Researcher: How should a binder meet a surface where aromatic rings sit among charged side chains? That is the problem on this HEPN domain-containing protein.

The target sequence is MRPLRNFEEFIKEGIVKKQRADPSRAASLIEEAEKRKAFLKKIHDKIGVNNENANYFVEAAYDVFMELIRAKLFMSGFNISGLSAHEAEISYLRKLDFSESEVRFANDLRYFRNGIKYYGKGLDAEFANKALDFLDVTYPKLKKILKINPKKIE

The starting 68-residue minibinder is MSRRRRDDDDDDDDDKEEFERQVDELAEDNIPGAAELTQEEKFERVWAILYGAHSRGALEDIRRERER

Structure prediction before any mutation:
Amino acid sequence: MRPLRNFEEFIKEGIVKKQRADPSRAASLIEEAEKRKAFLKKIHDKIGVNNENANYFVEAAYDVFMELIRAKLFMSGFNISGLSAHEAEISYLRKLDFSESEVRFANDLRYFRNGIKYYGKGLDAEFANKALDFLDVTYPKLKKILKINPKKIE
Amino acid sequence: MSRRRRDDDDDDDDDKEEFERQVDELAEDNIPGAAELTQEEKFERVWAILYGAHSRGALEDIRRERER
């Protein structure tokens, strides 16, 4: 498996551009992500995960996770656009001290989420539980990162 | 019109084109003879490879923790 490109490569390509930090937009995304996660937990507690609803849980877990990453990007003053924008967002995890296994899992979630969207693919409850576990393990780290004043990413 | 054009055109086109390129890249890296496959075949085989890796990895982690 070829490793993801580094965030700096996307800066050189013009996919990532430095902009004025937008902490107001970041705060809105954080609030939205917290509401989504609370609702996701409520649904999980009430009806559980099964093969019929697995896709919803995978998509929701990925979306909550990435919403916090985007909040950090806004807080740090990065704009990401263009053809590799989503790959660039995943590469930013390395700047946030995520391990290579966490970066790989997040990128594989991107693949699976897009497979659901574009190919009508179905996941099962086993994988949905892994996606939920990933969100639960990483969420406290992201909240801690987002409560610290942003520093420039070199 | 309830923002359908903006939601569908910009997000779907960029996201889909990026995804299809990822499918091509992963297939080339992991599947002998990938050039002979249709895009759907590339997608499905890459899906199976990634899914199998996560199933195996989860079992190995559980076994290691229980051996302690």

Modeller: Every structure and binding outcome here is computed, not measured. Each round is compared with the reference, the best design so far.

Researcher: Does L50→K, in the binder's second helix, damage binding?

Modeller: It doesn't; predicted binding is stable. Lysine loses target M1 but still lies against Y111 and F112 and adds a salt bridge to D108, perhaps an even trade. The reference stays.

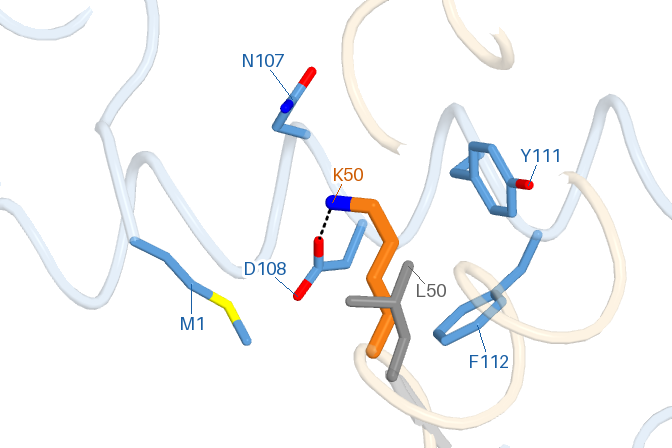
L50→K near target D108, Y111 and F112, with the old side chain gray, the new one orange and target residues blue. Only one of the repeated predictions is pictured each time, with dashes for its possible hydrogen bonds; the description keeps to bonds found in a majority of the models.

Researcher: What is the expected outcome of E17→M with Q22→L, in the first helix?

Modeller: Probably unchanged binding. The pose shifts, but the new side chains touch the same target residues as the old, L83 and Y111 respectively. Neither is carried forward.

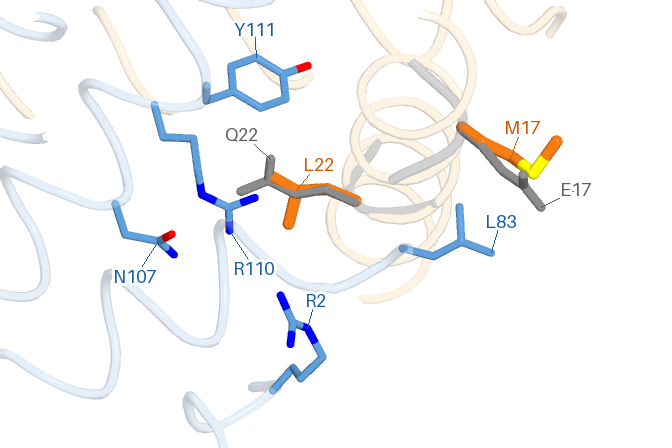
E17→M and Q22→L with target L83, R110 and Y111.

Researcher: Give me a call on K16→F with F43→H: keep, cut, or indifferent?

Modeller: Cut; predicted binding worsens. Position 16 holds target Y118 as before. In the second helix, histidine adds a hydrogen bond to target Y111 but loses G115. A polar ring may suit that spot less, though neither change is isolated.

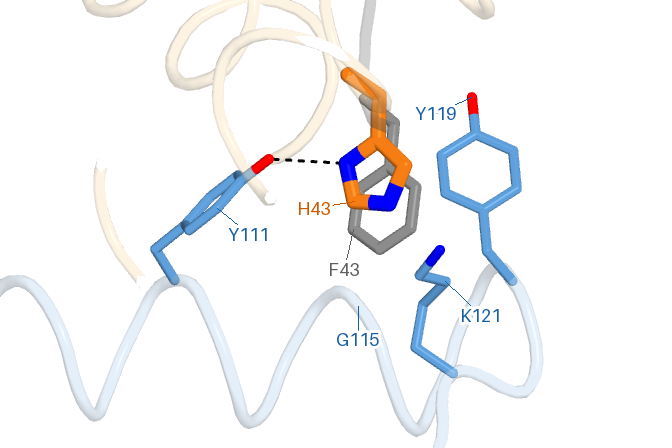
F43→H with target Y111, G115, Y119 and K121.

Researcher: Assess whether F19→Q, in the first helix, damages binding.

Modeller: It does; modelled binding suffers. Phenylalanine nestles among target Y111, N114, G115, Y118 and Y119, while glutamine reaches only N114 and Y118. This tyrosine-lined hollow seems to need a nonpolar ring.

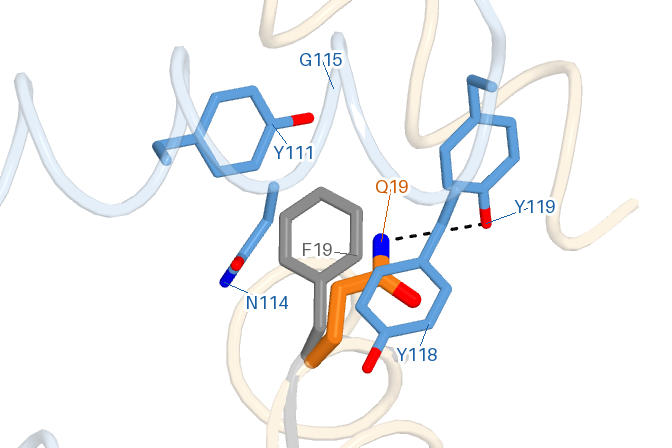
F19→Q with target Y111, N114, G115, Y118 and Y119.

Researcher: What should we expect from E44→P, in the second helix?

Modeller: Diminished binding is predicted. Glutamate's salt bridge with target K121 disappears, and proline makes no lasting contact. Lacking a backbone amide hydrogen, it may also unsettle the helix.

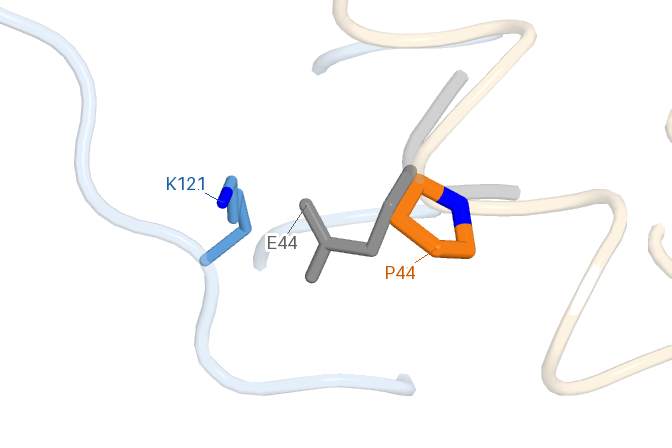
E44→P with target K121.

Researcher: Your call on Y51→L, further along that helix?

Modeller: Keep; predicted binding improves, and this becomes the reference. Leucine gives up a hydrogen bond to target D124 but retains F112, L123 and F127. A smaller nonpolar side chain may fit that greasy patch more comfortably.

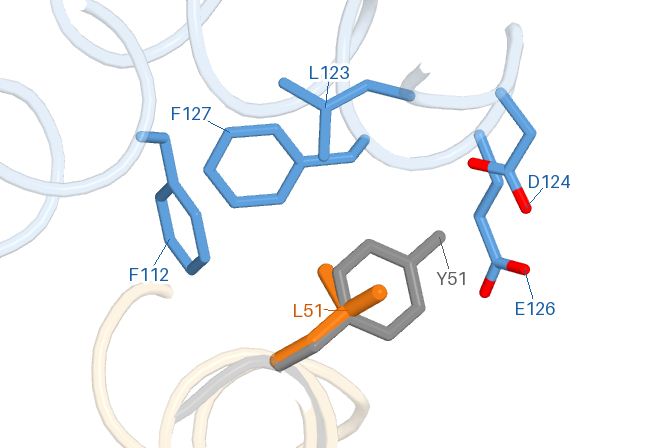
Y51→L with target F112, L123, D124 and F127.

Researcher: Does F19→N with N30→K, both in the first helix, hurt binding?

Modeller: It does; computed binding suffers. Asparagine hydrogen-bonds to target Y119 but loses the ring's packing against Y111, G115 and Y119. Position 30 also lets go of target M1, so either change could contribute.

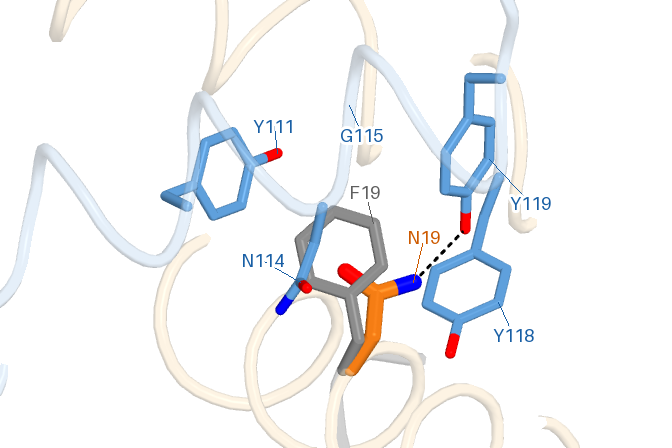
F19→N with target Y111, N114, G115, Y118 and Y119.

Researcher: What is the expected outcome of V23→P with L51→V?

Modeller: Probably greatly diminished binding. In the reference, V23 touches target Y111, and L51 meets target F112, L123 and F127. The variant cannot be placed reliably, so contacts offer no explanation. Proline may disrupt the first helix, and valine may be too short.

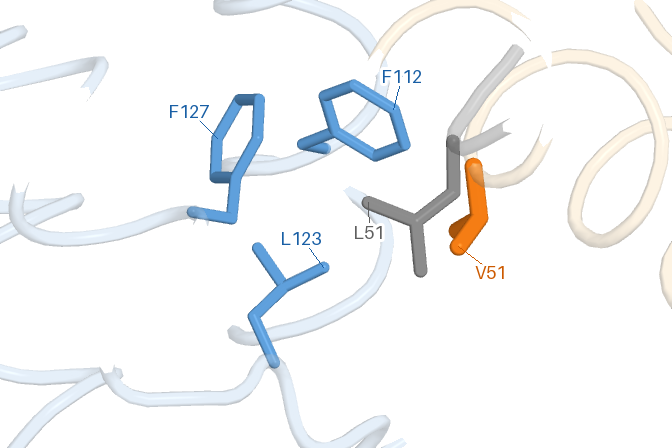
L51→V with target F112, L123 and F127.

Researcher: Keep, cut, or indifferent on F19→Y with L50→M?

Modeller: Cut; predicted binding worsens. Both retain their packing partners, and tyrosine adds hydrogen bonds to the target backbone at Y111 and G115, while binder D15 loses target H86. Burying a hydroxyl may cost more than it returns, but methionine could also be responsible.

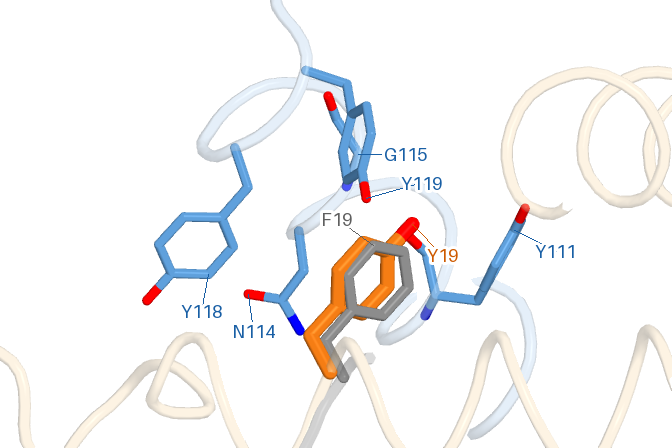
F19→Y with target Y111, G115, Y118 and Y119.

Researcher: Assess whether L50→W with R66→F damages binding.

Modeller: It does; modelled binding suffers badly. Tryptophan retains target D108 and F112 but loses M1 and Y111. Position 66, in the third helix, touches target V137 either way. Tryptophan may be too bulky here, though the two effects cannot be separated.

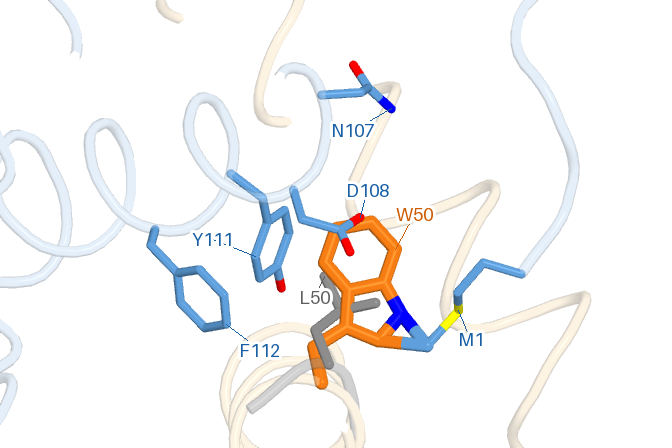
L50→W with target M1, D108, Y111 and F112.

Researcher: What is expected of Q22→M, in the first helix?

Modeller: Probably improved binding, making this the new reference. Glutamine touches target Y111, whereas methionine also reaches N107 and R110. Its flexible nonpolar chain may explain that reach, which the branched leucine lacked earlier.

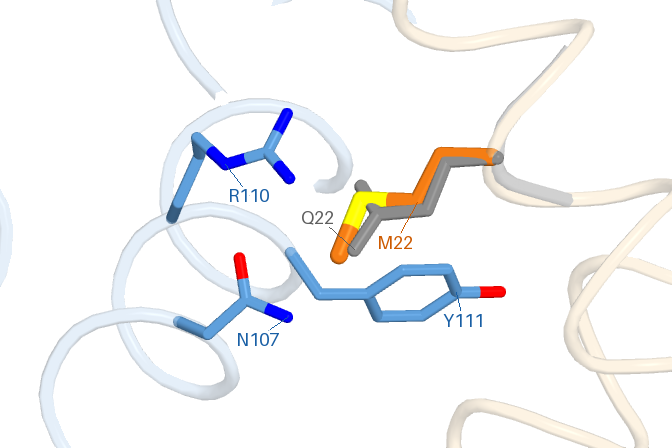
Q22→M with target N107, R110 and Y111.

Researcher: Your call on E18→M, one helical turn away?

Modeller: Cut; computed binding worsens. Glutamate forms a salt bridge with target R110 and hydrogen-bonds to the backbone of A85, H86 and E87. Methionine only rests against target L83. That site appears to want a carboxylate.

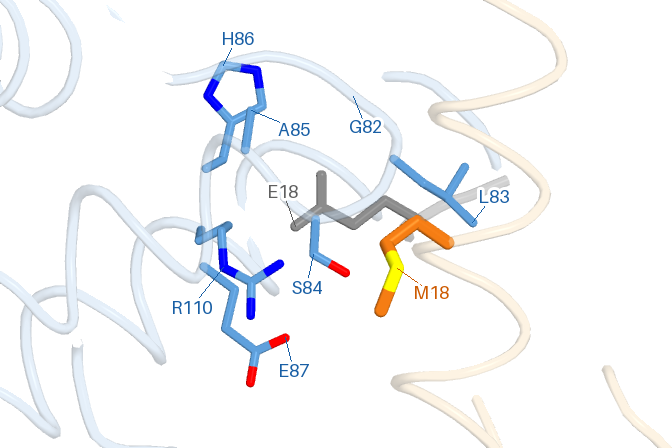
E18→M with target L83, A85, H86, E87 and R110.

Researcher: Does M22→E damage binding?

Modeller: It does; predicted binding falls sharply. Glutamate gains a salt bridge to target R110 but gives up packing against N107, R110 and Y111. The charge pair probably cannot repay that loss, especially with binder E18 already engaging the same arginine.

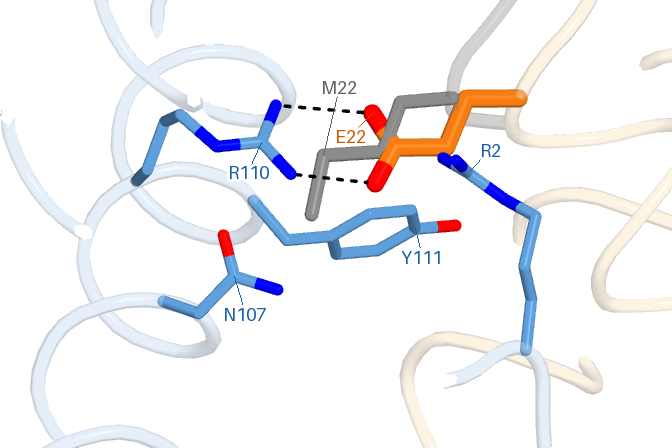
M22→E with target N107, R110 and Y111.

Researcher: What is the expected outcome of L59→Y, in a loop, with R63→Y, in the third helix?

Modeller: Probably improved binding, and both join the reference. Neither old side chain has a consistent target partner. Y59 now lies against target S101, R104 and F105, while Y63 touches target D133 and hydrogen-bonds to the K130 backbone. The wider footprint likely helps, with credit going to the pair.

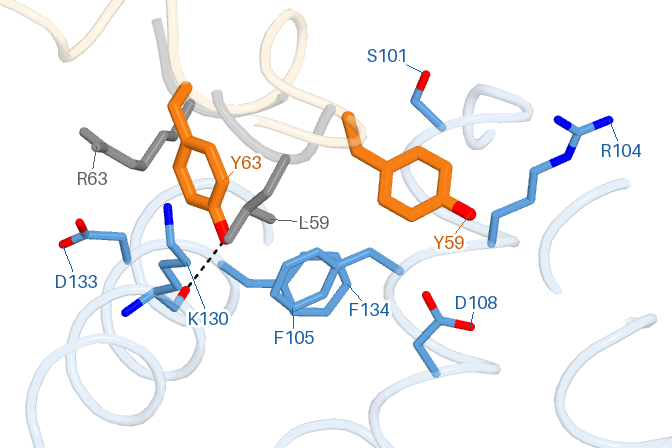
L59→Y and R63→Y with target S101, R104, F105, K130 and D133.

Researcher: Give me a call on L50→R.

Modeller: Indifferent; modelled binding is flat, so leucine stays. Arginine retains target F112, loses Y111 and forms a salt bridge with D108. As with lysine, charge pairing seems to offset lost packing.

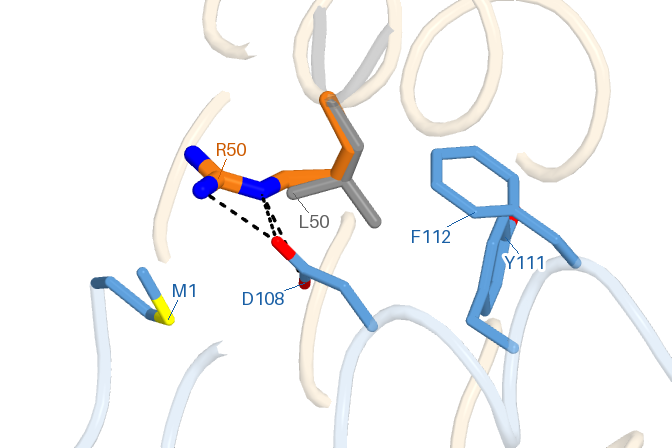
L50→R with target D108, Y111 and F112.

Researcher: Assess whether K16→Y, in the first helix, damages binding.

Modeller: It doesn't; predicted binding is stable, and the reference stands. Tyrosine preserves both the packing and the backbone hydrogen bond with target Y118, suggesting that this contact depends little on the side chain.

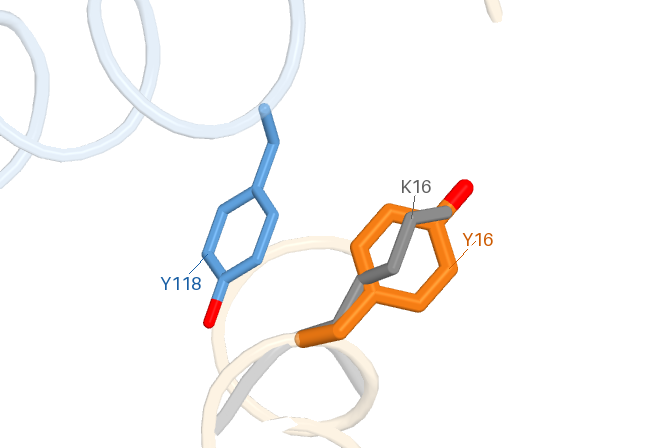
K16→Y with target Y118.

Researcher: Which design is best overall?

Modeller: The one carrying Q22→M, Y51→L, L59→Y and R63→Y. It is predicted to bind far better than the start, with a confidently modelled interface.

Its sequence is MSRRRRDDDDDDDDDKEEFERMVDELAEDNIPGAAELTQEEKFERVWAILLGAHSRGAYEDIYRERER

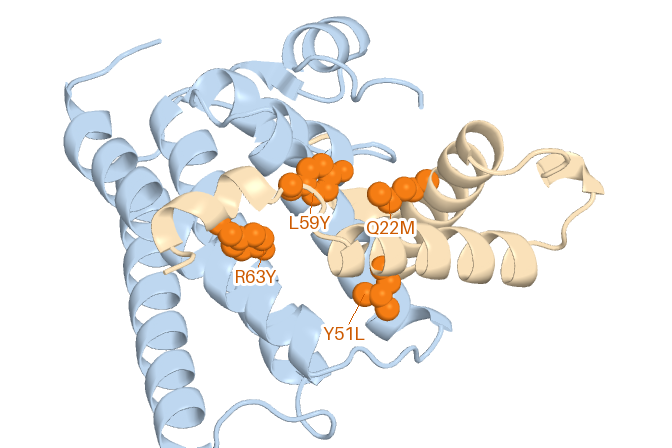
The final complex, with the target pale blue, the binder pale orange and side chains that differ from the start as orange spheres.

Researcher: So what does this target want from a binder?

Modeller: The predictions favor a nonpolar core with well-placed charges around it. On the binder, that means phenylalanine at 19 among the target's tyrosines, methionine at 22 against target R110 and Y111, and leucine at 51 against target F112, L123 and F127. Binder F43 and W47 add aromatic packing, though neither is tested alone. Glutamates suit 18 and 44, facing target R110 and K121, and tyrosines at 59 and 63 together extend the interface. Position 50 accepts leucine or a long positive side chain, and 16 accepts lysine or tyrosine.

They argue against small polar residues at 19, an acid at 22, losing the carboxylate at 18, and proline in the interface helices. Tyrosine at 19, histidine at 43 and tryptophan at 50 are also suspect, but only from paired changes.